# Shaping a nanobody against a Persicobacter DUF1801 protein

The site on this target, a DUF1801 domain-containing protein from Persicobacter, mixes acidic side chains, hydrophobic groups and exposed backbone across helices and loops. A binder must cover the oily parts while compensating any polar group it takes out of water.

All structures and changes in binding described here are computed, not measured.

Target sequence: MGSVHVDHWIAQRPAPQRQMFEELRYLIKSQSSDISEKISWSIPFFYFNGPLCYLKPDAEGGIAVSFMKGYLMDQTEFPLLEQQGRKQVRSILLQSVEEIASSNLEIYLQVAMSINAEK

Starting nanobody: DVQLVESGGGLVQAGGSLRLSCAASGFTFSDYYMYWGRQAPGKGREWVSGISKSGKYAAYASSVKGRFTISRDNAKNTLYLQMNNLKPEDTALYYCVKGSSPIRAGRVGSSDYNYWGQGTQVTVSS

The two are predicted to dock like this:
Amino acid sequence: MGSVHVDHWIAQRPAPQRQMFEELRYLIKSQSSDISEKISWSIPFFYFNGPLCYLKPDAEGGIAVSFMKGYLMDQTEFPLLEQQGRKQVRSILLQSVEEIASSNLEIYLQVAMSINAEK
Amino acid sequence: DVQLVESGGGLVQAGGSLRLSCAASGFTFSDYYMYWGRQAPGKGREWVSGISKSGKYAAYASSVKGRFTISRDNAKNTLYLQMNNLKPEDTALYYCVKGSSPIRAGRVGSSDYNYWGQGTQVTVSS
Repeated sequence: MGSVHVDHWIAQRPAPQRQMFEELRYLIKSQSSDISEKISWSIPFFYFNGPLCYLKPDAEGGIAVSFMKGYLMDQTEFPLLEQQGRKQVRSILLQSVEEIASSNLEIYLQVAMSINAEK
Repeated sequence: DVQLVESGGGLVQAGGSLRLSCAASGFTFSDYYMYWGRQAPGKGREWVSGISKSGKYAAYASSVKGRFTISRDNAKNTLYLQMNNLKPEDTALYYCVKGSSPIRAGRVGSSDYNYWGQGTQVTVSS
């Protein structure tokens, strides 16, 4: 039922963002069959041994991919991460499907998943 | 100009090993994440493995994890893929891909878009 709620939520997005949300959702879920999804706080959340990341639309039509334990990811190796005044969460700001394809999200996601697995 | 030249492909029996190389030029290699992708006949492109700019972090598609190892030598501007225990389903054209550069924190610019090499064929016979 989480996936049905995420389907519905994405369908309600403005047309330019819909493709971006579907690409990000697919990319995240493809990292492991154990990743689950649900709508929380009115946005899509993804879980792997606990909260992993969430997707938040921004005012300029882009999407923030936000890592719940992003503070544990070395910014020298993960330079797309932005803190924006938060202690633990770090976000990647994406404005197009081309930026998604070039963001190296697979490495970010798999390291974040390893952090959750190593608790 | 960016150039990515893959080599090391060939015909190998199932269970065998191959080591792919990708010689990179036309950009500061150590500033970029690098990937291997592949395309099997009649199928779309598949992401196989990626590696961070220093080589400290690597990620793998589930279908190859434990069998393939990505590495890089930044002094030689070369990306590698060690492929062990090869299976017929690994048969594909393998591409070296220049990934994003972290020149500006928090943003992917147009100079960071993926650039694909020409590929090297890997054929695994049963």

Each variant is compared with its parent, the best design so far. Residues belong to the binder unless marked as the target's.

## 1. Y33->R/I51->T/K56->N

What do these replacements do to binding?

Prediction: They greatly impair it. In the parent, Y33 in CDR1 hydrogen-bonds to the backbone of target E77 and rests against target N104, I107 and Y108, while I51 and K56 make only glancing contact. The variant cannot be placed reliably. Arginine may suit this partly hydrophobic patch poorly, but its effect is not isolated.

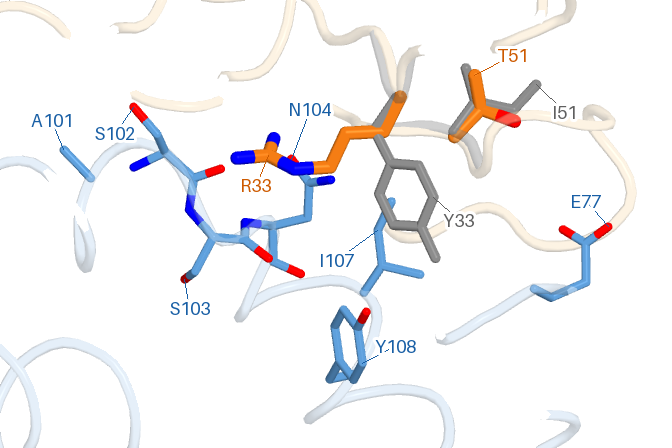
Y33->R/I51->T overlaid on the parent's pose, with old side chains gray, new ones orange and target residues, including E77, N104 and I107, blue. Each close-up shows one of several predicted models, with close polar atoms joined by dashes; some don't hold up in repeat predictions, and the text doesn't count them.

## 2. Y33->R/G50->R/N114->D

Does this combination impair binding?

Prediction: Yes, severely, and no dependable pose emerges. The Y33 ring is again removed, and a bulky cation replaces G50, which grazes target I107. N114 only brushes target A101 and S102. Crowding and buried charge near target I107 are plausible causes.

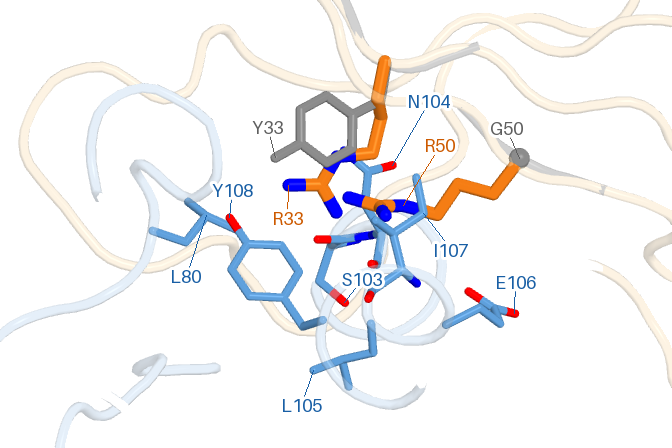
Y33->R/G50->R overlaid on the parent's pose, near target N104, I107 and Y108.

## 3. A59->E

Should we worry about binding with A59->E?

Prediction: Yes, binding is expected to be far worse. A59 in CDR2 sits against target I107 and Q110, and with glutamate there the binder finds no convincing pose. A larger, charged group probably fits badly beside the isoleucine and may be repelled by target E106.

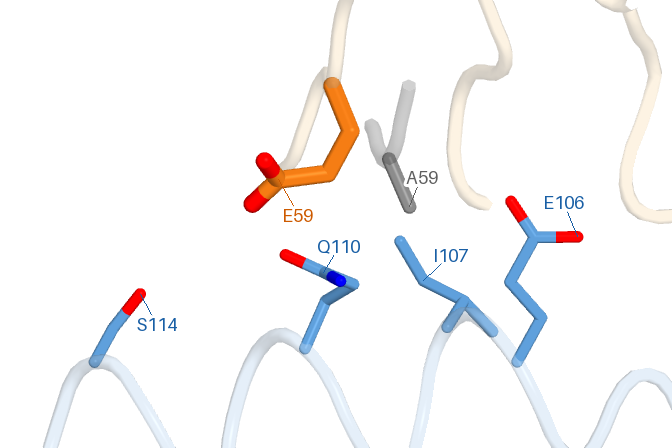
A59->E beside target E106, I107 and Q110.

## 4. Y33->L

How does Y33->L affect binding?

Prediction: It enhances binding. Leucine gives up tyrosine's hydrogen bond to target E77 and its contact with target I107, but keeps target N104 and Y108 and gains target F78 and P79. Elsewhere, W47 gains a hydrogen bond to target N104, and S52 settles against target E77 and F78. The smaller hydrophobic side chain seems to allow a closer fit. This variant becomes the parent.

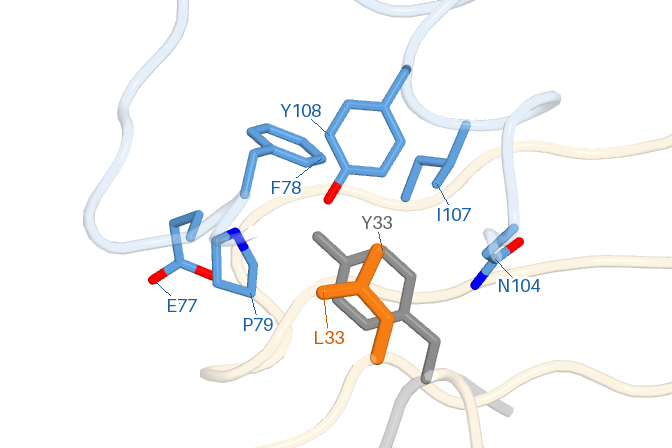
Y33->L among target F78, P79, N104 and Y108.

## 5. N114->Y

Does N114->Y weaken binding?

Prediction: No, binding stays about the same. Tyrosine keeps this CDR3 position's contact with target S102 and also reaches target E98, without evident benefit. The parent stays.

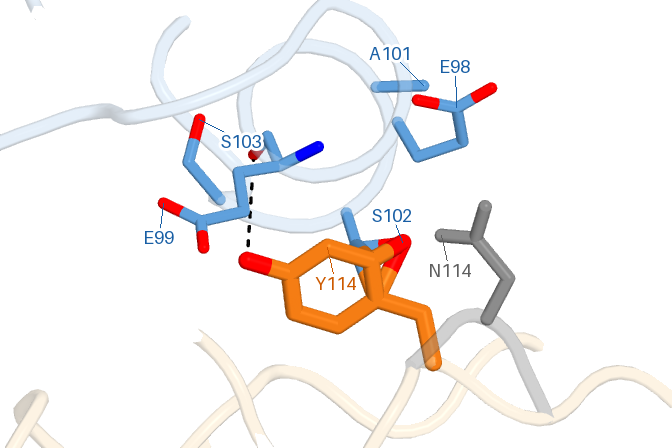
N114->Y near target E98 and S102.

## 6. S100->P

Is S100->P a cause for concern?

Prediction: No, it seems to leave binding alone. S100 in CDR3 hydrogen-bonds to the backbone and side chain of target S102, whereas proline lies against target L80 and S103. The new packing may offset the lost bonds. The parent is kept.

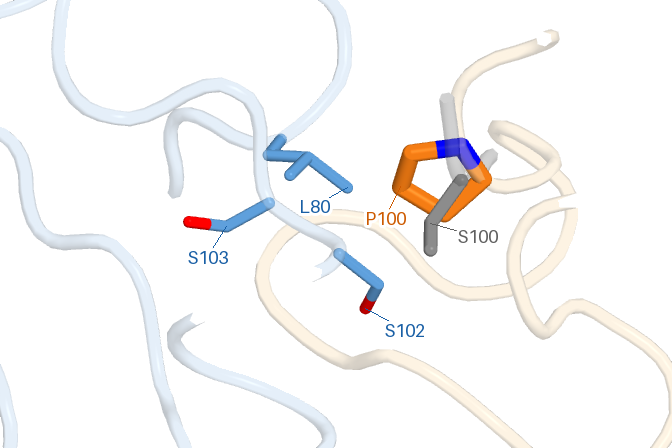
S100->P beside target L80, S102 and S103.

## 7. K56->T/P102->G/N114->D

What happens to binding with these replacements?

Prediction: It becomes much weaker. Glycine loosens the hold P102 had on target P79 and L80, aspartate only skims target S102, and S100 loses hydrogen bonds to that serine. Position 56 remains peripheral. A floppier CDR3, or negative charge near target E98, could be responsible.

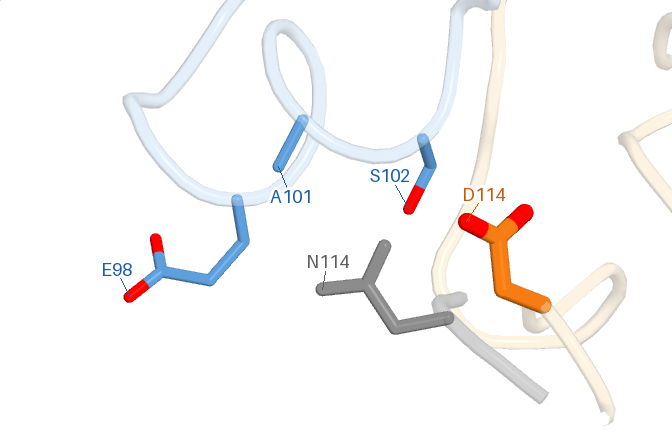
N114->D near target E98, A101 and S102.

## 8. K53->R/S101->I/N114->Y

Do these replacements impair binding?

Prediction: No, they improve it. Like lysine, R53 hydrogen-bonds to target T76 and E77 and leans on target P79. Position 101 still only grazes target L80. Y114 extends its contact from target S102 to target E98 and A101, but this replacement was neutral alone, so the contacts do not fully explain the gain. All three pass into the new parent.

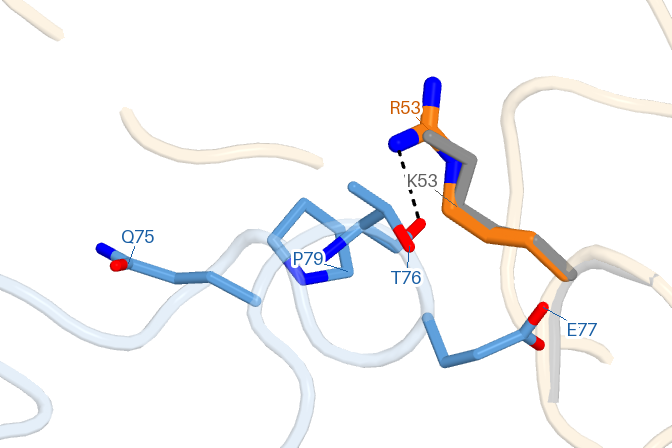
K53->R beside target T76, E77 and P79.

## 9. L33->K/R53->I

Should we be concerned about this pair?

Prediction: Yes, binding is expected to worsen sharply, and the pose becomes uncertain. Lysine puts charge where L33 meets target F78, P79 and Y108, while isoleucine cannot supply R53's side-chain hydrogen bond to the backbone of target T76. Either could be costly.

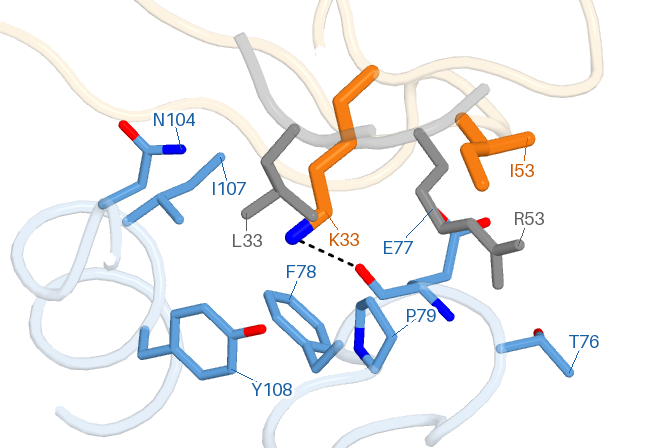
L33->K/R53->I near target T76, F78, P79 and Y108.

## 10. Y35->F/I51->F

What does this pair do to binding?

Prediction: It impairs binding heavily. Without its hydroxyl, position 35 loses the hydrogen bond to the backbone of target A101, though the ring contacts target S102 and N104. S100 also loses its backbone bond to target S102. F51, like isoleucine, hardly reaches the target, but its bulk might disturb the nanobody itself.

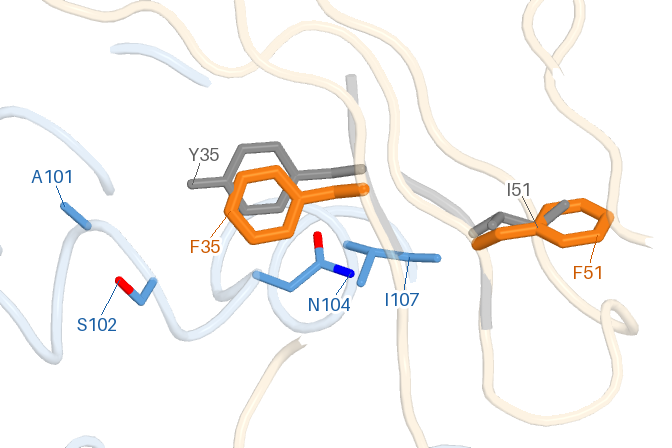
Y35->F/I51->F with target A101, S102, N104 and I107.

## 11. G99->M/Y114->I

Does this variant weaken binding?

Prediction: Yes, binding is impaired. Methionine meets target E99, S102 and S103, where glycine made little contact. However, I114 loses target E98 and A101, S100 loses its backbone bond to target S102, and P102 leaves target P79. The added contacts apparently fail to repay these losses.

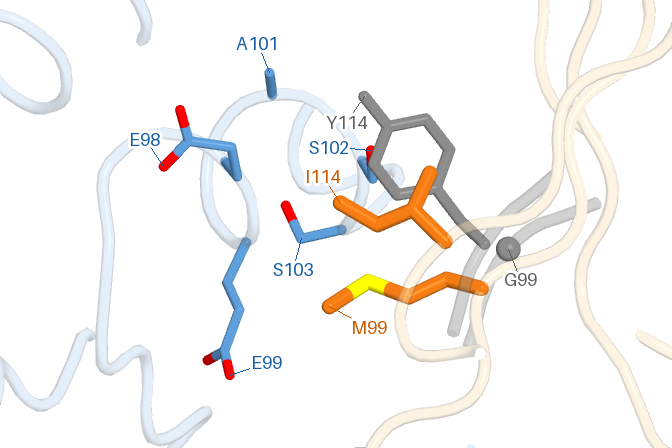
G99->M/Y114->I near target E98, E99, A101 and S102.

## 12. S54->H/Y57->I/R107->S

Do these replacements put binding at risk?

Prediction: Yes, it should be far weaker. H54 still hydrogen-bonds to target E77, I57 still meets target E77, F78 and V111, and position 107 has no stable contact before or after. Yet the binder shifts, breaking hydrogen bonds from M34 to target N104 and from Y35 to target A101. The cost may therefore arise in CDR1, away from the replacements.

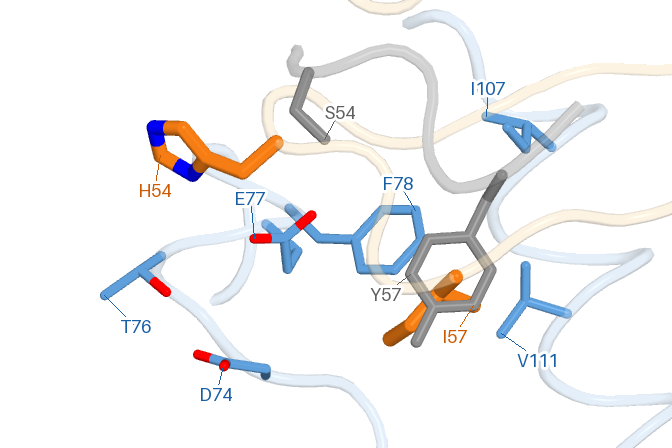
S54->H/Y57->I beside target E77, F78 and V111.

## 13. L33->H/S52->N

How does binding respond to this pair?

Prediction: It falls steeply. Histidine keeps target N104 and Y108 but loses target F78 and P79. N52 still hydrogen-bonds to target E77 but lacks serine's snug fit, and the backbones of R53 and S54 lose their bonds to that glutamate. CDR2 may need a small residue at 52 to close around it.

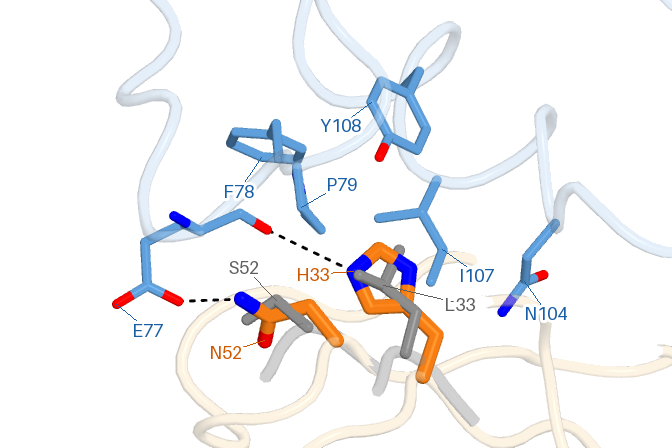
L33->H/S52->N among target E77, F78, P79 and N104.

## 14. S100->P/G109->S

Is binding impaired by this pair?

Prediction: No, it improves. Proline gives up serine's hydrogen bonds to target S102 and touches the target only lightly, while position 109 has no lasting contact in either form. P102 leaves target P79, but Y35 gains target S102, W47 gains target I107, and R53 adds a backbone-to-backbone bond with target E77. A reshaped CDR3 may seat the other loops better. Since S100->P was neutral in an earlier parent, neither replacement can be credited alone. Both are carried forward.

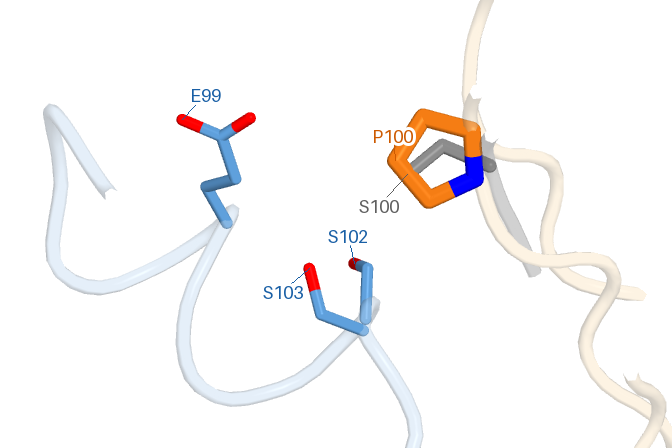
S100->P near target E99, S102 and S103.

## 15. L33->W/G50->A/G55->Y

Is there reason to worry about this combination?

Prediction: Yes, a large loss of binding is expected. Tryptophan hydrogen-bonds to target E77 and reaches target I107, but abandons leucine's contacts with target P79, N104 and Y108. A50 also meets target I107, while Y55 finds no consistent partner. The pose moves, and M34 and Y35 lose their hydrogen bonds to target N104 and A101. Added bulk may be displacing CDR1.

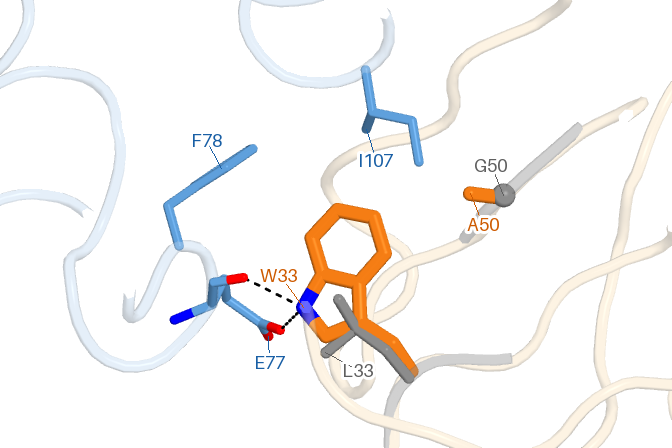
L33->W/G50->A near target E77, F78 and I107, with the parent overlaid on the new pose.

## 16. S52->A/S54->D/Y57->S

What effect do these replacements have on binding?

Prediction: They weaken it drastically, leaving no trustworthy pose. Alanine removes a hydroxyl that bonds to target E77, aspartate swaps another for a like charge, and serine removes the ring covering target F78 and V111. Each could plausibly undermine CDR2's grip.

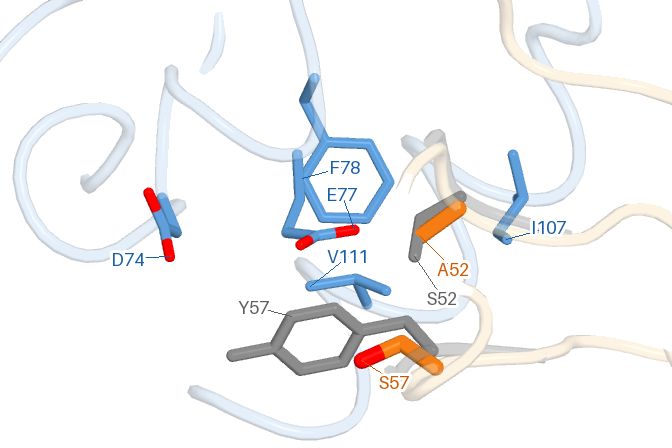
S52->A/Y57->S overlaid on the parent's pose, near target E77, F78 and V111.

## What this target wants from a binder

The best design is variant 14, which carries Y33->L/K53->R/S100->P/S101->I/G109->S/N114->Y. It has a confidently modelled interface and is predicted to bind far better than the starting nanobody.

Final sequence: DVQLVESGGGLVQAGGSLRLSCAASGFTFSDYLMYWGRQAPGKGREWVSGISRSGKYAAYASSVKGRFTISRDNAKNTLYLQMNNLKPEDTALYYCVKGPIPIRAGRVSSSDYYYWGQGTQVTVSS

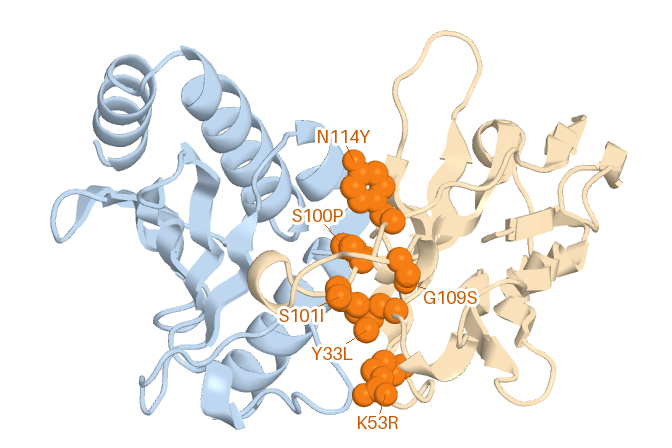
The final complex, with the target pale blue, the binder pale orange and side chains that differ from the start as orange spheres.

The predictions favor a medium-sized aliphatic side chain at 33, against target F78, P79 and Y108, and a small, uncharged one at 59, beside target I107. Single replacements support both choices.

Other preferences are inferred from combined replacements. Around target E77, the predictions favor small hydrogen-bond donors at 52 and 54, a long donor such as arginine at 53, and tyrosine at 57. They also favor keeping the M34 backbone bonded to target N104 and the Y35 hydroxyl bonded to target A101. In CDR3, P102 covers target L80, and Y114 lies along target E98 and S102. The final model also has salt bridges from R45 to target E98, R104 to target D58 and E82, and R107 to target E99, though none was tested alone.

Although the site is acidic, the predictions argue against positive charge at 33. They also disfavor acids near the target's glutamates, and extra bulk that disturbs the hydrogen bonds to target E77, A101 and N104.